Student: The target is a host attachment protein from an unclassified Bradyrhizobium.

Target sequence: MPNKKPYIRLPNRAVVFVGDGSKALFLLNEGNGLKPRLVVQQAFEDENPPTHEQGSDKPGRALSGTEPNRSAMEQTDWHDIEKHRFTRTVAGALDRFLSELKAEHVVIVAPPRTLADLGRSLSQTVQDSIVAELAKDLTGLSVSDISQYLAARS

Starting binder: HRLSLEEVARLIAQAETPEELRAIIRYLARQSRRVIQAQGFNSRPFRRLLREYRRALRRLDALDPRNARRRRGVLIVFDPNGRPIARAQ

Structure prediction before any mutation:
């Protein structure tokens, strides 16, 4: 009965980042790999998250050729800058948190876009500490459910 | 002691100084950690706390207009030291 289960082993003082484009958690394992106990250390929320309508393209007018392509690119660029501002700020906070903690094991859990944004923003020192990345948005789960998801053989 | 959200809303409305609002914000941060730990970000209890947190911040910003710029569009809903964003300079 050999199964290739993806395990994320969380030693004592492992750090788990769980986030998406508008919310983030820094979790610390105060337990061990057999009995993980993730505890919220910092939590972040985007102050002015975009509405769903603002996050979608604006079909018709700006993209229909009524305005130059520059206007559409400028609007898209501003939208992208705004979307990435949260992740950039949180990445800076994560860098400081991990440095002060002297963390050696970091797991990043976030959707693919957020993983890419973090990869562009995190320092090399922090990136060297990342032992696993999961392309999932788990921000909707309780911390207990996140712990259970990561510690498959607990 | 744990306050009802109605009591918190009243305290926010009656606060007259930044220090009072910062104390309320620290309380809300501790409650938010507890609720996120138990129920996650998307839970209704956390979303209700966050609404009051935003109200308290709006009042604090009115009393100290530079406060909002220090946040850079990001709310630190919980910090283990209990420090507001303005103290992290």
């Amino acid at each position: 009965m050999p199964n290739k289960k993806p395990y994320i082993r969380l030693p004592n003082r492992a750090v788990v980042f769980v986030g998406d484009g508008s919310k983030a958690l820094f979790l610390l394992n105060e337990g061990n790999g057999l009995k993980p106990r993730l505890v919220v250390q910092q939590a972040f929320e985007d102050e002015n998250p975009p509405t769903h309508e603002q996050g979608s393209d604006k079909p018709g007018r700006a993209l229909s050729g009524t305005e130059p392509n520059r206007s559409a690119m400028e609007q898209t660029d501003w939208h992208d800058i705004e979307k990435h501002r949260f992740t950039r700020t949180v990445a800076g906070a994560l860098d400081r948190f991990l440095s002060e903690l002297k963390a050696e094991h970091v797991v990043i859990v976030a959707p693919p876009r957020t993983l890419a944004d973090l990869g562009r923003s995190l320092s090399q020192t922090v990136q060297d500490s990342i032992v696993a990345e999961l392309a999932k948005d788990l921000t909707g789960l309780s911390v207990s459910d996140i712990s259970q998801y990561l510690a498959a053989r607990s | 002691h744990r306050l009802s959200l109605e009591e918190v809303a009243r305290l926010i409305a009656q606060a007259e100084t930044p220090e009072e609002l910062r104390a309320i914000i620290r309380y809300l941060a501790r409650q938010s950690r507890r609720v996120i730990q138990a129920q996650g970000f998307n839970s209704r209890p956390f979303r209700r706390l966050l609404r009051e947190y935003r109200r308290a911040l709006r009042r604090l910003d009115a009393l100290d207009p530079r406060n909002a710029r220090r946040r850079r569009g990001v709310l630190i809903v919980f910090d283990p030291n209990g420090r507001p964003i303005a103290r992290a300079q």

All structures and binding effects here are computed predictions, not measurements.

The first round is Q39K+G40L+F78W+P80S. Binder Phe78 lies against target Gln41 and pairs backbones with Ala43; the other three only graze the target. Does the modelled complex tighten or loosen?

Tutor: It loosens greatly, with no reliable placement for the binder. Added bulk may crowd the interface, but no single edit can be blamed.

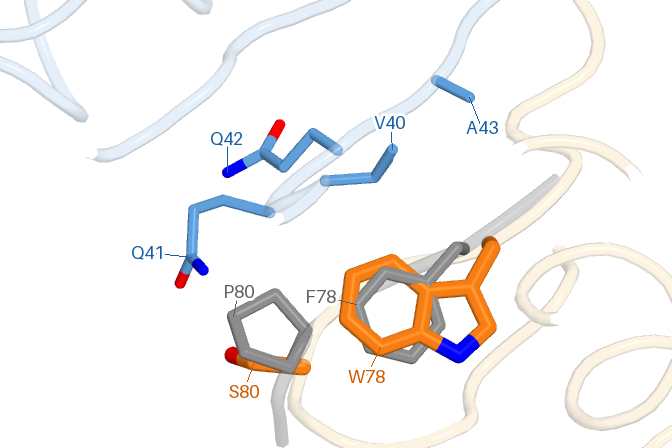
F78W and P80S near target Val40, Gln41 and Ala43, with old side chains gray, new ones orange and target residues blue. Each close-up shows one of several predicted models, with close polar atoms joined by dashes; some don't hold up in repeat predictions, and the text doesn't count them.

Student: Does N42Y+V77E disrupt association? Loop residue Asn42 touches target Gly140, while strand residue Val77 contacts target Ala43 and Glu45.

Tutor: Yes, predicted association weakens. Tyr42 hydrogen-bonds to target Lys23, and Glu77 meets target Gln42. The binder's strand seems to slip, losing two links to target Glu47, which may outweigh the gains.

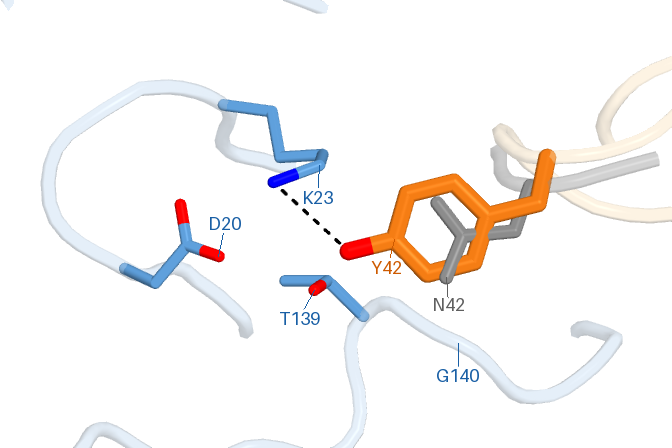
N42Y beside target Asp20, Lys23 and Gly140.

Student: Is G73A+L75Q+V77E+A86L beneficial? On the binder's strand, Gly73 pairs with target Glu47, Leu75 with Glu45 and Val77 with Ala43. Ala86 has no lasting contact.

Tutor: Yes, binding is predicted to improve, making this the current lead. Ala73 rests on target Phe86, Gln75 hydrogen-bonds to target Gln42, and Glu77 touches that glutamine too; Leu86 stays free. Binder Val74 now pairs with target Glu45, and Arg54 gains a salt bridge to Glu47. Since V77E also appeared in a weaker design, the shifted strand probably needs suitable neighbors.

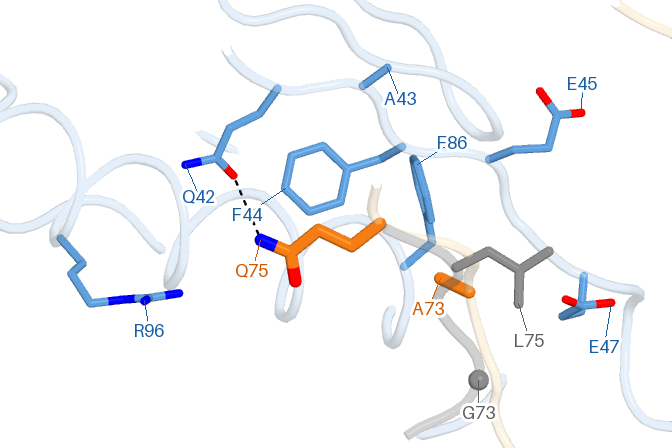
L75Q and G73A near target Gln42, Phe44 and Phe86.

Student: What does F41M+Q75L+E77I+L86A do to the complex? Binder Phe41 covers target Lys23, Leu25 and nearby residues, Gln75 and Glu77 meet target Gln42, and Leu86 is free.

Tutor: It loosens in the model. Met41 covers less, and Leu75 and Ile77 restore the original backbone pairing. Losing the Gln42 contacts and binder Arg54's salt bridge may explain the decline.

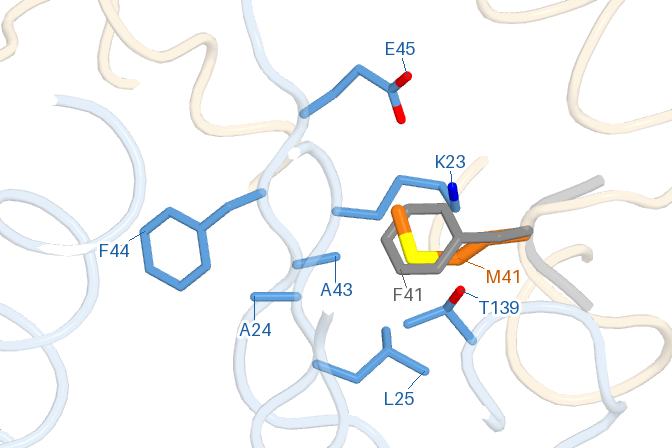
F41M beside target Lys23, Leu25 and Thr139.

Student: Is association disrupted by R33E+I36T+N42E+V74Y? On the binder's second helix, Arg33 hydrogen-bonds to target Val40's backbone and Ile36 touches Leu25. Asn42 meets target Gly140, and Val74 pairs with Glu45.

Tutor: Yes, severely: no dependable complex is predicted. Glutamate cannot donate arginine's hydrogen bond and threonine offers less hydrophobic surface, so the helix may lose its hold.

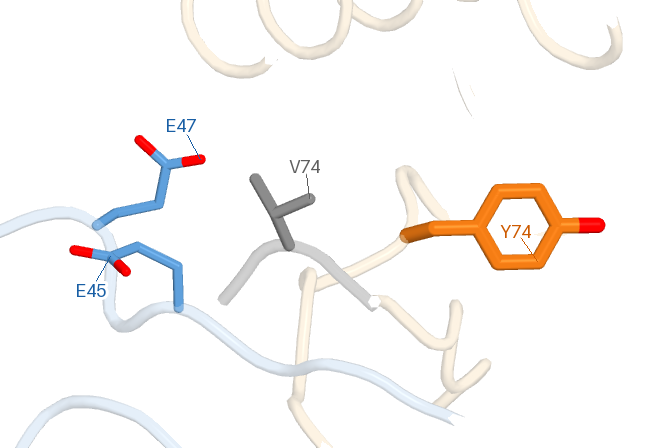
V74Y laid onto the earlier pose, near target Glu45 and Glu47.

Student: Does L50R+Q75R+P80L+R87K help engagement? Binder Leu50 leans on target Glu45, Gln75 bonds to Gln42, Pro80 brushes Gln41, and Arg87 makes no stable contact.

Tutor: No, it is predicted to be strongly detrimental. Arg50 forms a salt bridge with target Glu45, but binder Arg47 loses its own, suggesting a mere exchange. Arg75 also gives up the bond to target Gln42.

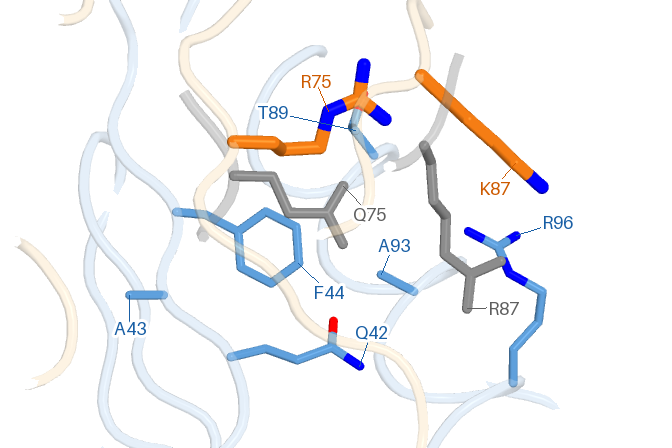
Q75R and R87K, with target Gln42, Phe44 and Arg96.

Student: Is the complex tighter or looser with R33L+G40H+N42W+R87Y? Binder Arg33 holds target Val40, Gly40 and Asn42 sit by target Gly140, and Arg87 is unengaged.

Tutor: Far looser in the prediction, without a credible pose. Leucine cannot replace arginine's hydrogen bond, and two rings may overfill the space by the target's loop.

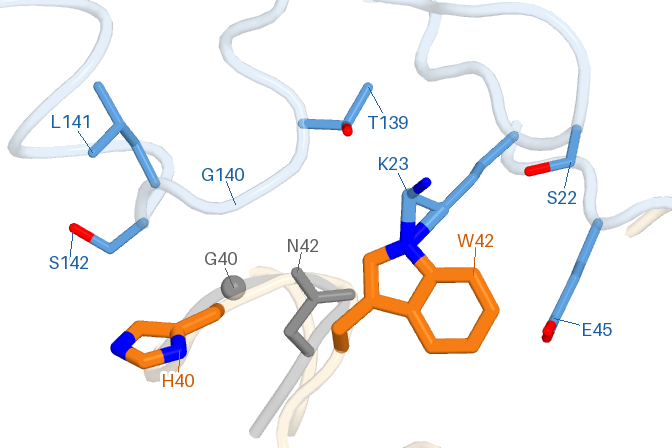
N42W and G40H near target Lys23, Gly140 and Leu141.

Student: Does R33Q+I36T+L50M+R54N disrupt association? These helical residues contact target Val40, Leu25, Glu45 and the Asp46–Glu47 pair, respectively.

Tutor: Yes, heavily; the model finds no convincing arrangement. Both arginines become shorter and neutral, plausibly weakening two helices' attachments at once.

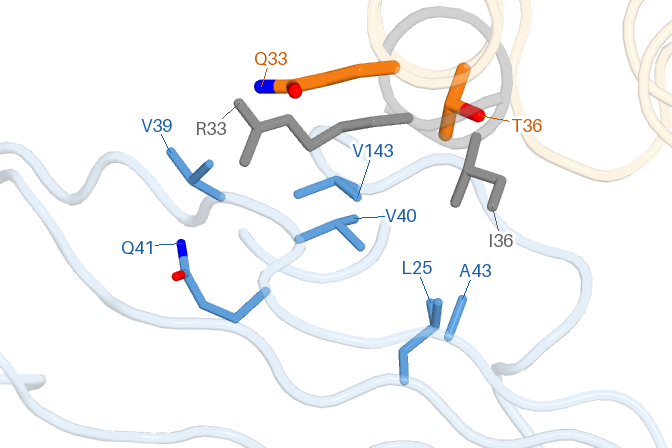
R33Q and I36T laid onto the earlier pose, near target Leu25 and Val40.

Student: Can R71E+F78L be called beneficial? Binder Arg71 skims target Glu47, and Phe78 contacts target Gln41 through backbone and packing.

Tutor: No, predicted binding falls sharply. Glu71 makes no lasting contact, and Leu78 hardly reaches target Gln41. The ring may steady the strand's end, though placing an acid near target Glu47 could also hurt.

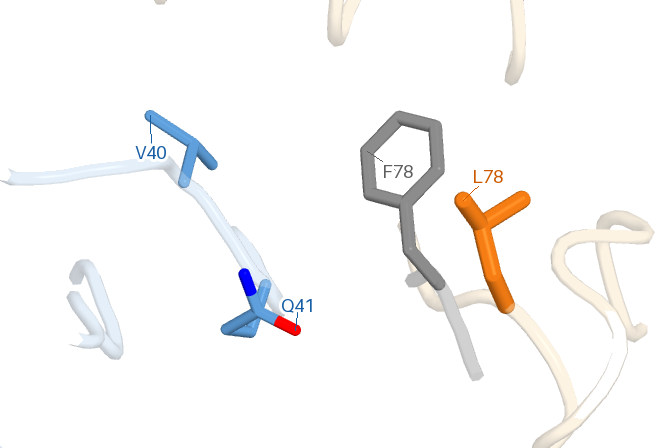
F78L beside target Val40 and Gln41.

Student: Does I36P+R54Q tighten or loosen things? Binder Ile36 rests on target Leu25; Arg54 bonds to target Asp46's backbone and bridges to Glu47.

Tutor: The modelled complex loosens greatly and the binder shifts. Gln54 keeps the hydrogen bond but not the salt bridge. Pro36 leaves target Leu25 and probably distorts its helix, since binder Arg33 also releases target Val40.

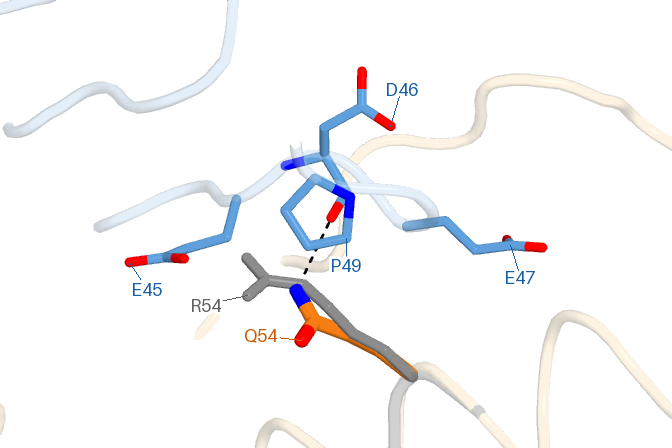
R54Q near target Asp46, Glu47 and Pro49, with the old binder laid onto the new pose.

Student: Does I24V+Q31E+V74L+I76M disturb association? Binder Ile24 and Gln31 lack stable contacts; Val74 and Ile76 pair backbones with target Glu45 and Ala43.

Tutor: No, predicted association is about the same, and the current lead stays. Both pairings survive, probably because similar hydrophobic side chains support the same backbone shape.

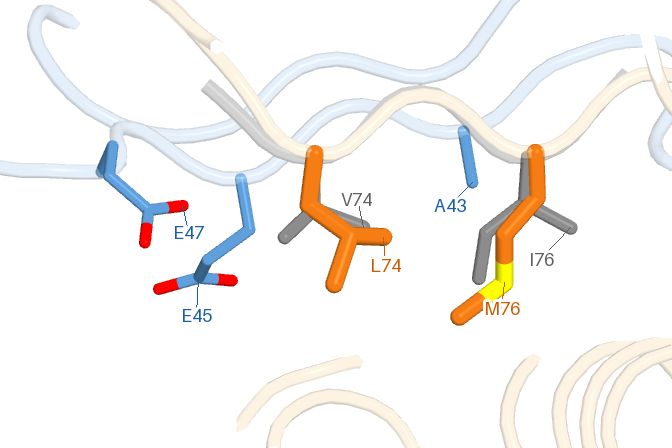
V74L and I76M alongside target Ala43 and Glu45.

Student: Is G40A+R70E+A73R+E77I good for engagement? Binder Gly40 grazes target Gly140, Arg70 is free, Ala73 touches target Phe86, and Glu77 touches Gln42.

Tutor: No, it is very detrimental in the model. Ala40 adds packing on target Gly140 and Leu141, but Ile77 loses contact, and Arg73 approaches target Arg85, where repulsion is likely.

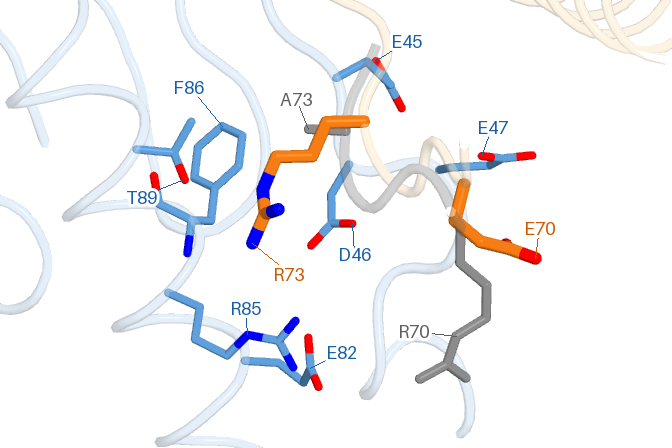
A73R and R70E, with target Glu47, Arg85 and Phe86.

Student: How does the complex respond to R47P+R54K+I76M+E77D? Binder Arg47 and Arg54 form salt bridges with target Glu45 and Glu47, Ile76 pairs with Ala43, and Glu77 meets Gln42.

Tutor: It is predicted to loosen greatly. Met76 and Asp77 keep their contacts, but both bridges go. Proline may strain the helix, and Lys54, scarcely in contact, seems a poor substitute for arginine's forked tip.

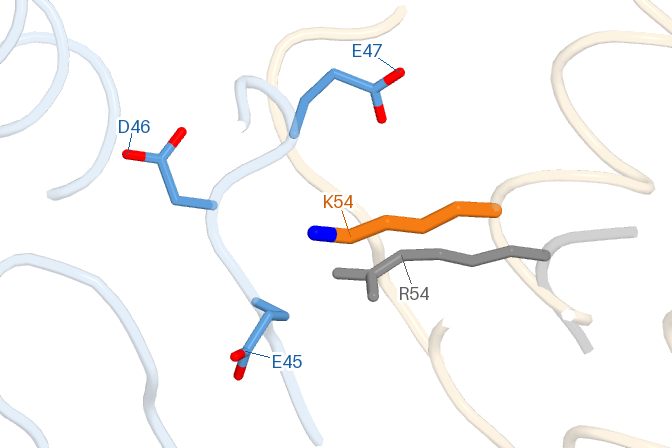
R54K near target Asp46 and Glu47.

Student: Does A73Y+I76S disrupt association? Binder Ala73 sits on target Phe86, and Ile76 pairs with target Ala43.

Tutor: Yes, the predicted loss is large. Tyr73 adds contacts with target Asp46, Phe86 and Thr89, yet binder Arg33 and Gln37 each lose a hydrogen bond. Perhaps the ring displaces the binder, or Ser76 supports the strand poorly.

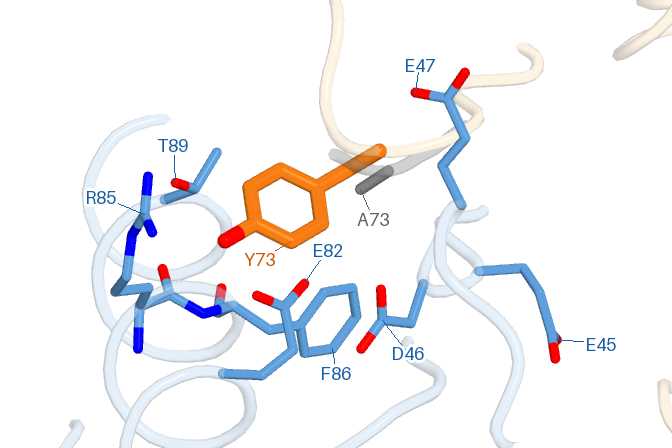
A73Y among target Asp46, Phe86 and Thr89.

Student: Does F41A+N42K benefit engagement? Binder Phe41 spreads over target Lys23, Leu25 and Thr139, while Asn42 touches Gly140.

Tutor: Yes, it is predicted to be beneficial and becomes the current lead. Lys42 forms salt bridges with target Asp20 and Asp137, and Ala41's backbone bonds to target Lys23 and Thr139. Removing the ring may let the loop settle closer to those acids, though neither edit appears alone.

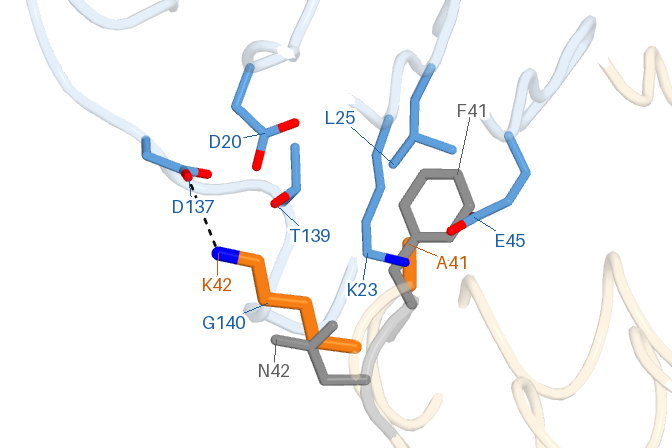
F41A and N42K near target Asp20, Lys23, Asp137 and Thr139.

Student: Which design is best overall?

Tutor: That one, carrying F41A+N42K+G73A+L75Q+V77E+A86L. It is predicted to bind far better than the start.

Final binder: HRLSLEEVARLIAQAETPEELRAIIRYLARQSRRVIQAQGAKSRPFRRLLREYRRALRRLDALDPRNARRRRAVQIEFDPNGRPILRAQ

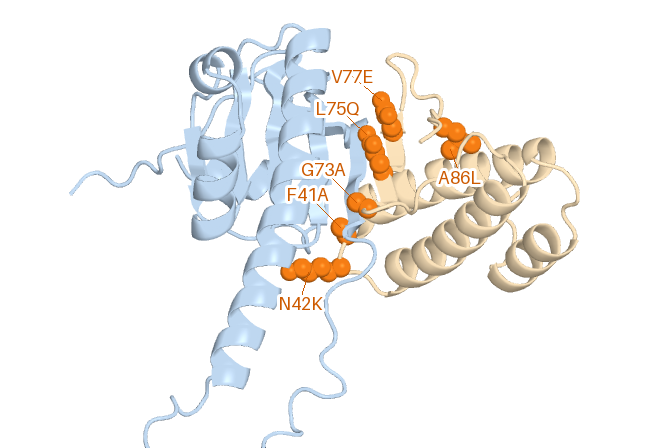
The final complex, with the target pale blue, the binder pale orange and changed side chains as orange spheres.

Student: What does this target want from a binder?

Tutor: The predictions favor a strand whose positions 74, 76 and 78 pair with target Glu45, Ala43 and Gln41. They favor hydrophobic residues at 74 and 76, phenylalanine at 78, a small Ala73 against target Phe86, and polar Gln75 and Glu77 facing target Gln42.

On the helices, they favor Arg33 and Gln37 bonding to target Val40's backbone, hydrophobic Ile36 on target Leu25, and Arg54 at target Glu47. In the loop, they favor a small residue at 41 together with lysine at 42, reaching the target's aspartates.

They disfavor helix prolines, bulk at 40 or 73, and replacing Arg33 or Arg54, although these lessons all come from combined edits.